An arginine on a loop of the target, a PIN domain-containing protein from Methanobacteriaceae, offers a positive charge beside a largely hydrophobic, helical site. The effects described here, like the structures, come from computation rather than experiment.

Target sequence: MIFIDSSFLISLLTENEKRNQHSVELSKNITEHRVINNLVLSETLNGIRRYNKRVDLNTIYELITQIFDIDYLGQEDYSEAVNRYNYYNGAINYSDCLILKNMEDRNINKILSYDTDFDKVKGIRRVY

Starting minibinder: MSDEEERLRRKIEKVEELIEKLRRNLEDDDVDYEDKVFLRNLIQFAELFLDIMVPELKKAKKKK

In silico complex, binder last:
Amino acid sequence: MIFIDSSFLISLLTENEKRNQHSVELSKNITEHRVINNLVLSETLNGIRRYNKRVDLNTIYELITQIFDIDYLGQEDYSEAVNRYNYYNGAINYSDCLILKNMEDRNINKILSYDTDFDKVKGIRRVY
Amino acid sequence: MSDEEERLRRKIEKVEELIEKLRRNLEDDDVDYEDKVFLRNLIQFAELFLDIMVPELKKAKKKK
């Protein structure tokens, strides 16, 4: 299994992103089960709408739900992620701490991301 | 057909349907260049996903 964050998804889909060509090449090798969470979903949809005004967002949303396994984080996840946030002393933002807790629950150690803050976490392999 | 085979078949059909909707969106007159590039990239990514799913369906059929 591989976790995918919004930085990769937005780069993959947006031509004018510097990372677009790099992300397209990476996507050709994603054969593992793909996991995102509700926060990544929200960030991705916001990013799509910001750059694309005339796209069928309902169809895009439905497609995302078919391609990705989406975890919807609950109150306990948010509570536990505060401990991670304190441990890293703000070096990793709170939404990324939620991703780390999500990955731990799933036993996922790989993340497809352009966010170098994940390099600060032992036991996580950032794929870029 | 098995539950796994039926699930995989329905998922492939749904993704193909969604791709066709995006191809129709690509043809809309009010879609600008950046939107067209986005839609083409998304369709390409979804087609890569189908390349994974079609072999999985064939494996599920052979278990009968």

The binder's first helix lies along target T59, E62, L63 and Q66, its loop meets that arginine, R54, and its second helix covers target L12, L13 and I67. Residues belong to the binder unless marked as the target's. Each mutant is compared with the parent sequence, the best design so far.

The first mutant combines K11Y, K21Q and L48F. K11 hydrogen-bonds to the backbone of target Q66, while K21 touches target T59 and L48 target K28. Honestly, the prediction looks like a big step backward. The binder shifts, Y11 loses the hydrogen bond, Q21 lets go, and F48 settles among target F8, L9 and L12. The new hydrophobic contact may not repay the losses along the first helix.

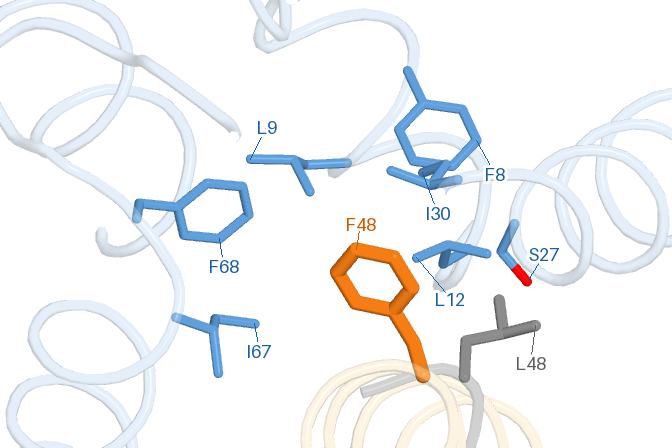
L48F near target F8, L9, L12 and F68, with the old side chain gray, the new one orange and target residues blue. These views use one predicted model apiece and draw its polar contacts as dashes; a bond that most other predictions lack is treated as absent in the text.

L22F, D30E and D35N come next. L22 touches target T59, D30 forms a salt bridge with target R54, and D35 hydrogen-bonds to the backbone of target K53 and R54. Under these replacements, the interface is predicted to weaken. F22 reaches target L63 in a shifted pose, but E30 disengages and N35 only grazes target R54, so a looser hold on that loop may contribute.

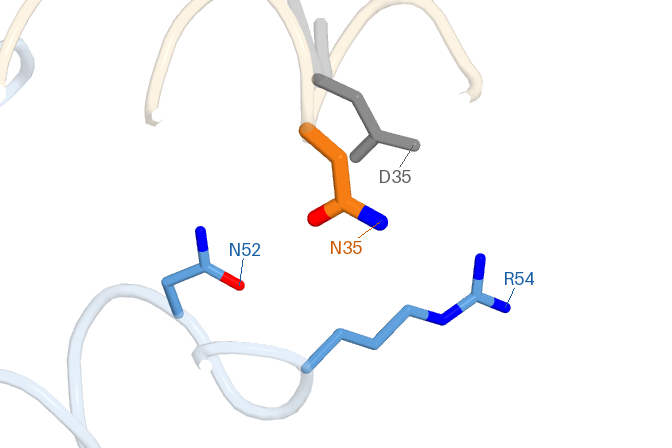
D35N with target N52 and R54.

E34M and D35Y replace the hydrogen bonders to target N16 and the target loop backbone, respectively. Were the binder to take them on, the computed result would be a large loss of binding. M34 makes little contact. Y35 reaches target I60, but N25 loses its hydrogen bonds to the target loop, perhaps displaced by the ring.

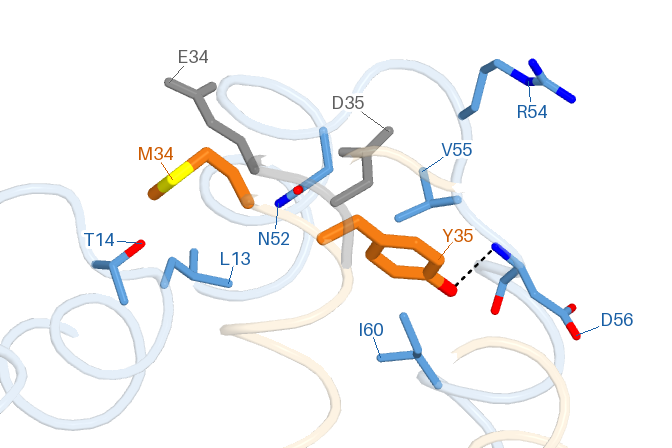
D35Y and E34M among target L13, N52, R54, V55 and I60.

D30W and D35E alter two aspartates facing target R54. This mutant looks like a wash in the model. Neither new residue holds steady contact, but the binder moves and D32 pairs with target R54, possibly compensating.

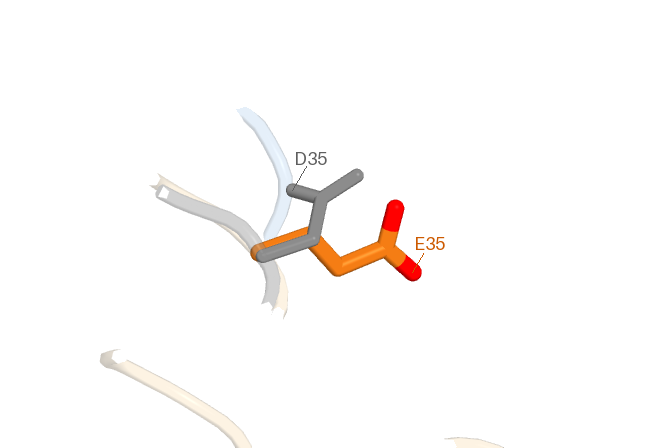
D35E, with no target residue near enough to draw.

N25Q, D30Y and L48F change residues that meet the backbone of target R54 and D56, the charge of target R54, and target K28, respectively. The modelled interface becomes neither stronger nor weaker. Q25 keeps the bond to target D56, Y30 bonds to target R54 through its own backbone, and F48 stays by target K28. The D30 salt bridge appears dispensable.

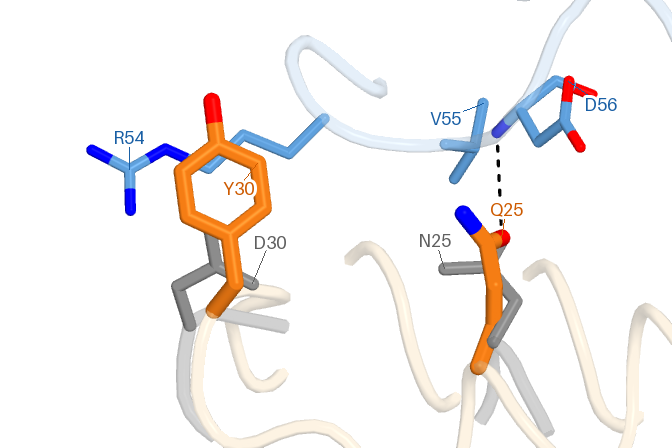
N25Q and D30Y with target R54, V55 and D56.

L22I and D35G act beside target T59 and the target's arginine loop. The expected result is a large loss of binding. I22 keeps its contact, but glycine has no side chain to hydrogen-bond with and can destabilize a helix, either of which might matter.

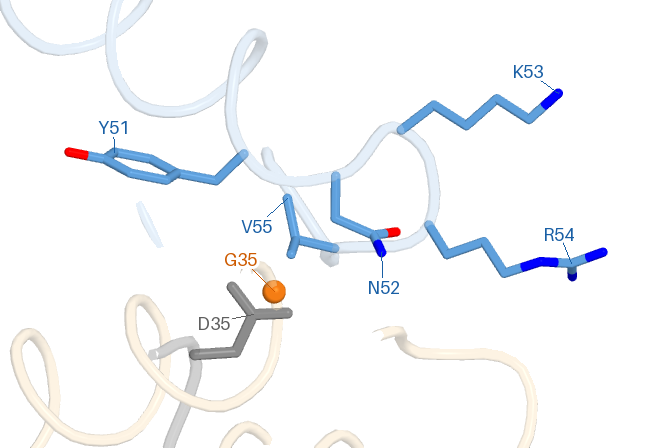
D35G beside target residues Y51 to V55.

D35N returns with F49I, which replaces a ring lying against target R34 and I67. Honestly, the modelled mutant looks like a long step backward. I49 keeps those partners, while N35 loses the bond to target K53 and N25 loses its bonds to the same loop. Both the missing charge and the missing ring are plausible causes.

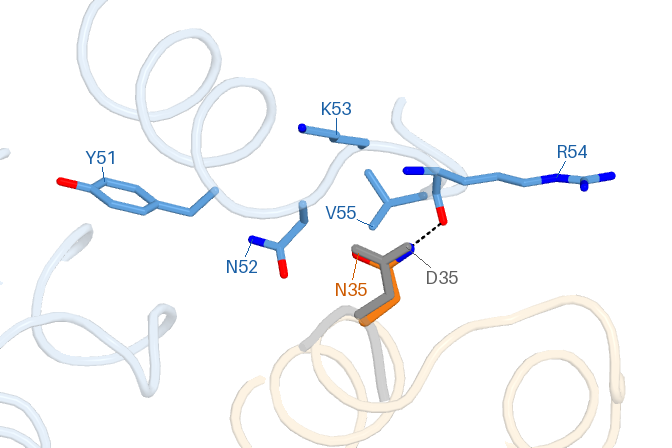
D35N beside target N52, K53, R54 and V55.

L22F, Y33H and L39S replace residues touching target T59, E15 (faintly) and V55. Predicted binding holds level. The pose shifts, F22 adds target L63, and H33 and S39 make no lasting contact, suggesting that neither position is essential.

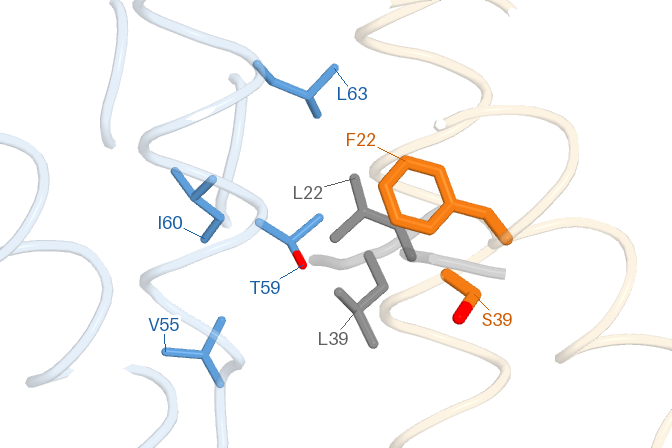
L22F and L39S near target V55, T59, I60 and L63.

E34K and L48I change the partners of target N16 and K28. Were the binder to adopt both, the predicted result would be an improvement in binding. K34 has no steady partner, and I48 meets target S27 as well as K28. The binder resettles with D32 and D35 both salt-bridged to target R54, which may explain the gain, though neither replacement can be credited alone. This becomes the parent sequence.

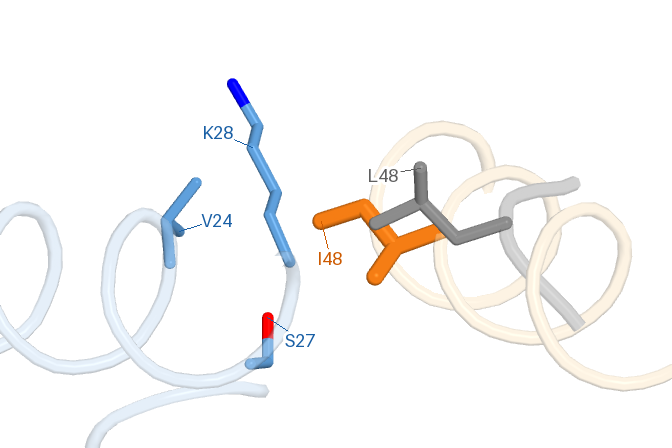
L48I with target V24, S27 and K28.

V15A, D32E and A46G alter contacts with target Q66, R54 and L63, respectively. In the computation, this looks like a major step backward. E32 keeps the salt bridge, but A15 and G46 scarcely reach the target, probably leaving a gap around target L63.

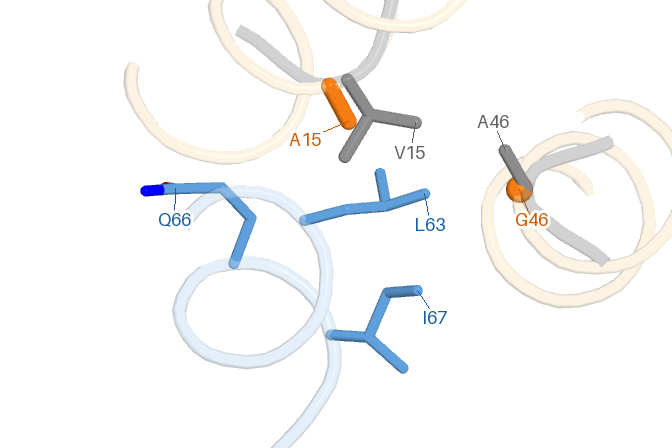
V15A and A46G near target L63, Q66 and I67.

I52V shortens a residue touching target I30, and K59R replaces one with no steady partner. The interface is predicted to stay about as strong. V52 meets target R34 and R59 hydrogen-bonds to the backbone of target T31, apparently an even trade.

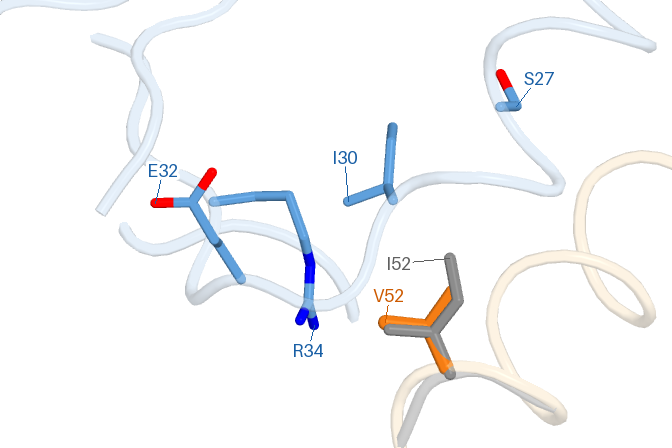
I52V with target S27, I30, E32 and R34.

K11R and L18V follow. K11 now bonds to the backbone of target T65, and L18 rests against target E62 and L63. The modelled result is essentially no change in binding. V18 keeps both partners, and R11 bonds to the backbone of target Q66 and pairs with target D69. N41 loses its bond to target N20, perhaps offsetting this.

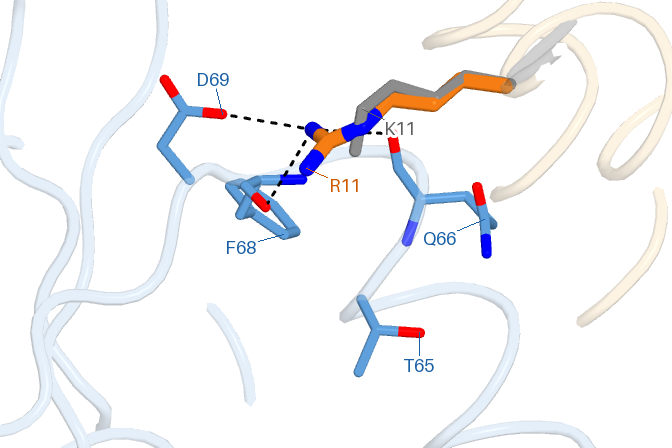
K11R with target T65, Q66, F68 and D69.

K11E, D35P and F38D replace the bond to target T65, a salt bridge to target R54, and a ring against target I48, V55 and I60. This looks like a severe step backward in the prediction, with no reliable placement of the binder. Repulsion from target D69, a proline in a helix and a charge against hydrophobic residues could each contribute.

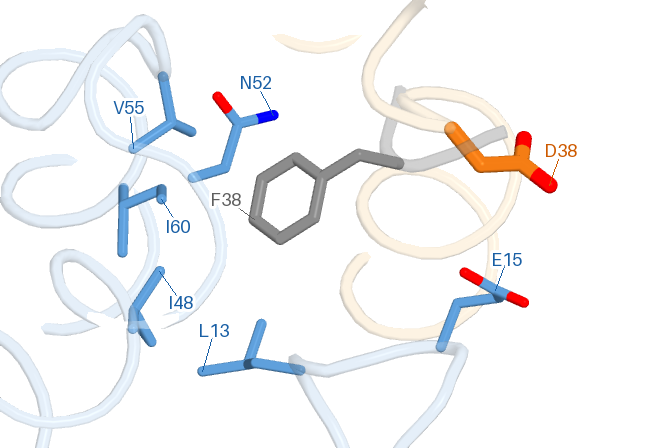
F38D overlaid on the parent's pose, near target L13, I48, V55 and I60.

L18V returns with L42T, which replaces a leucine touching target I60 and L63. Under this pair, computed binding is neither stronger nor weaker. V18 keeps its partners and T42 retains target I60, so both positions seem to tolerate smaller side chains.

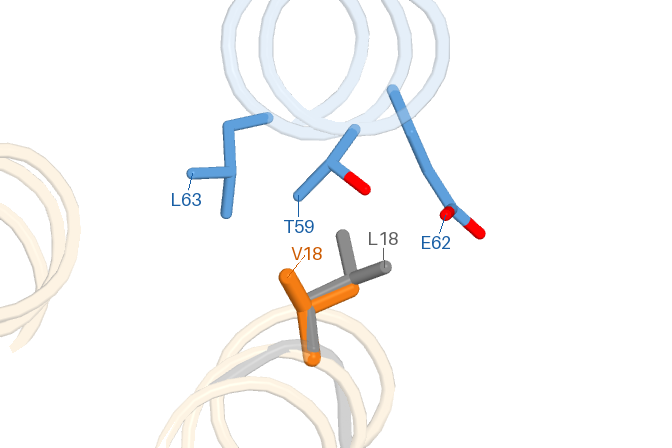
L18V with target T59, E62 and L63.

K11R, F38A and I52V change residues touching target T65 and Q66, the patch around target V55, and target I30, respectively. Together they are predicted to improve binding. R11 again pairs with target D69, V52 spans target I30, T31 and R34, and A38 gives up the ring's contacts. K11R and I52V each appeared in a neutral mutant, so the gain may come from losing bulk at 38 or from the combination; the contacts do not settle it. This becomes the parent sequence.

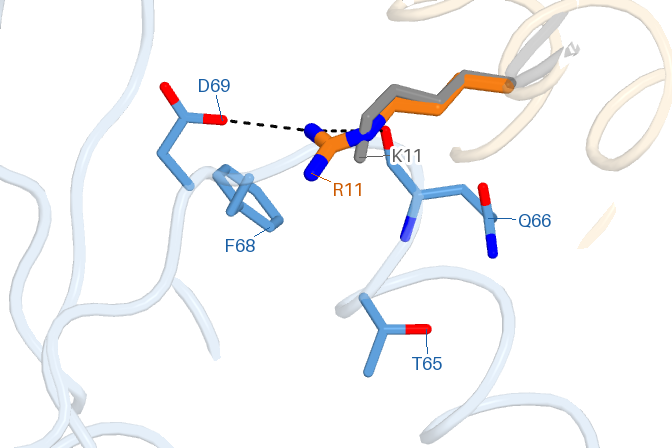
K11R beside target T65, Q66 and D69.

R7E, L18V and N41K come next. R7 pairs with target D69, L18 touches target E62 and L63, and N41 bonds to target N20 and the backbone of target L12. Honestly, the prediction looks like a wash. E7 disengages, V18 keeps its partners, and K41 retains target N20 while adding target L13. R11 may suffice to engage target D69.

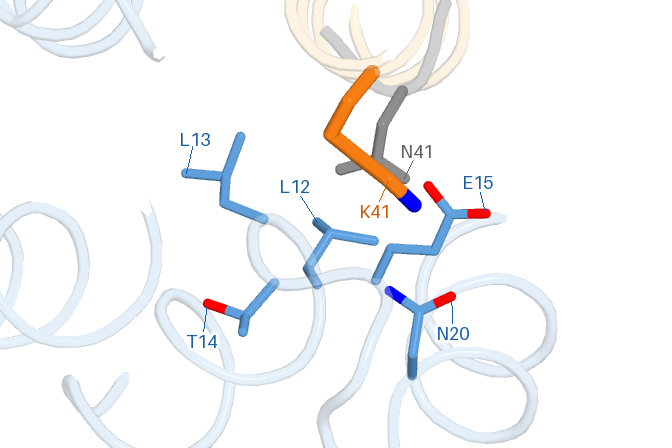
N41K with target L12, L13, E15 and N20.

R11Q, K21Y and F49Y replace a salt bridge to target D69, a hydrogen bond to target T59, and a ring nestled among target L12, S27, I30, I67 and F68. Under these replacements, the modelled interface becomes weaker. The binder shifts, Y21 bonds to target D56, and Y49 leaves much of the pocket to bond with target H33. The salt bridges to target D69 and R54 are lost, and the new hydrogen bonds probably cannot make up for them.

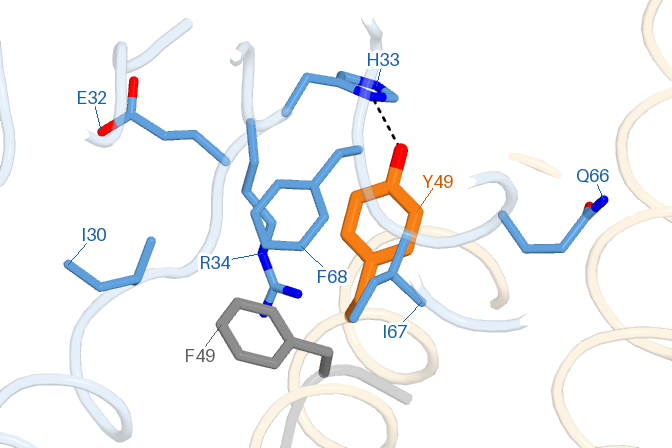
F49Y with target I30, H33, R34, I67 and F68.

The best design carries K11R, E34K, F38A, L48I and I52V. It has a confidently modelled interface and is predicted to bind far better than the starting design.

Final sequence: MSDEEERLRRRIEKVEELIEKLRRNLEDDDVDYKDKVALRNLIQFAEIFLDVMVPELKKAKKKK

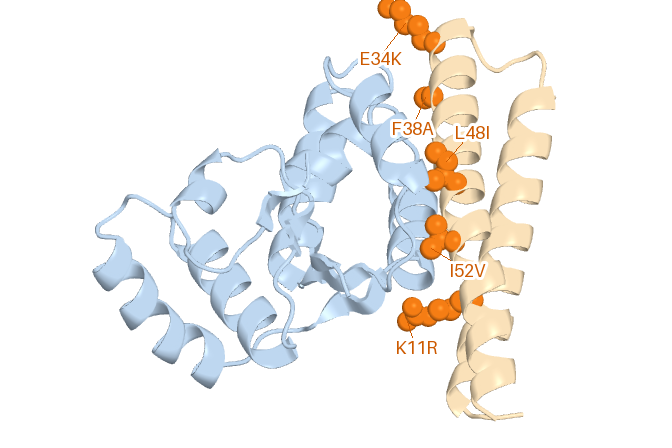
The final complex, with the target pale blue, the binder pale orange and side chains that differ from the start as orange spheres.

For this target, the predictions favor a hydrophobic center with matched charges at its edges. F45 and F49 cover target L12, I67 and F68, flanked by the aliphatic I48 and V52, while V15 and A46 sit against target Q66 and L63. Arginine or lysine suits position 11, near target D69. Acidic residues at 32 and 35 suit target R54, and K14 and E56 pair with target E62 and R34. Positions 18, 38 and 42 tolerate smaller side chains.

Since replacements were always made in groups, the cautions are inferences. The predictions disfavor removing the acid at 35, removing the positive charge at 11, replacing F49 with isoleucine or tyrosine, and trimming 15 and 46 together. Glycine and proline are best kept out of the second helix's binding face.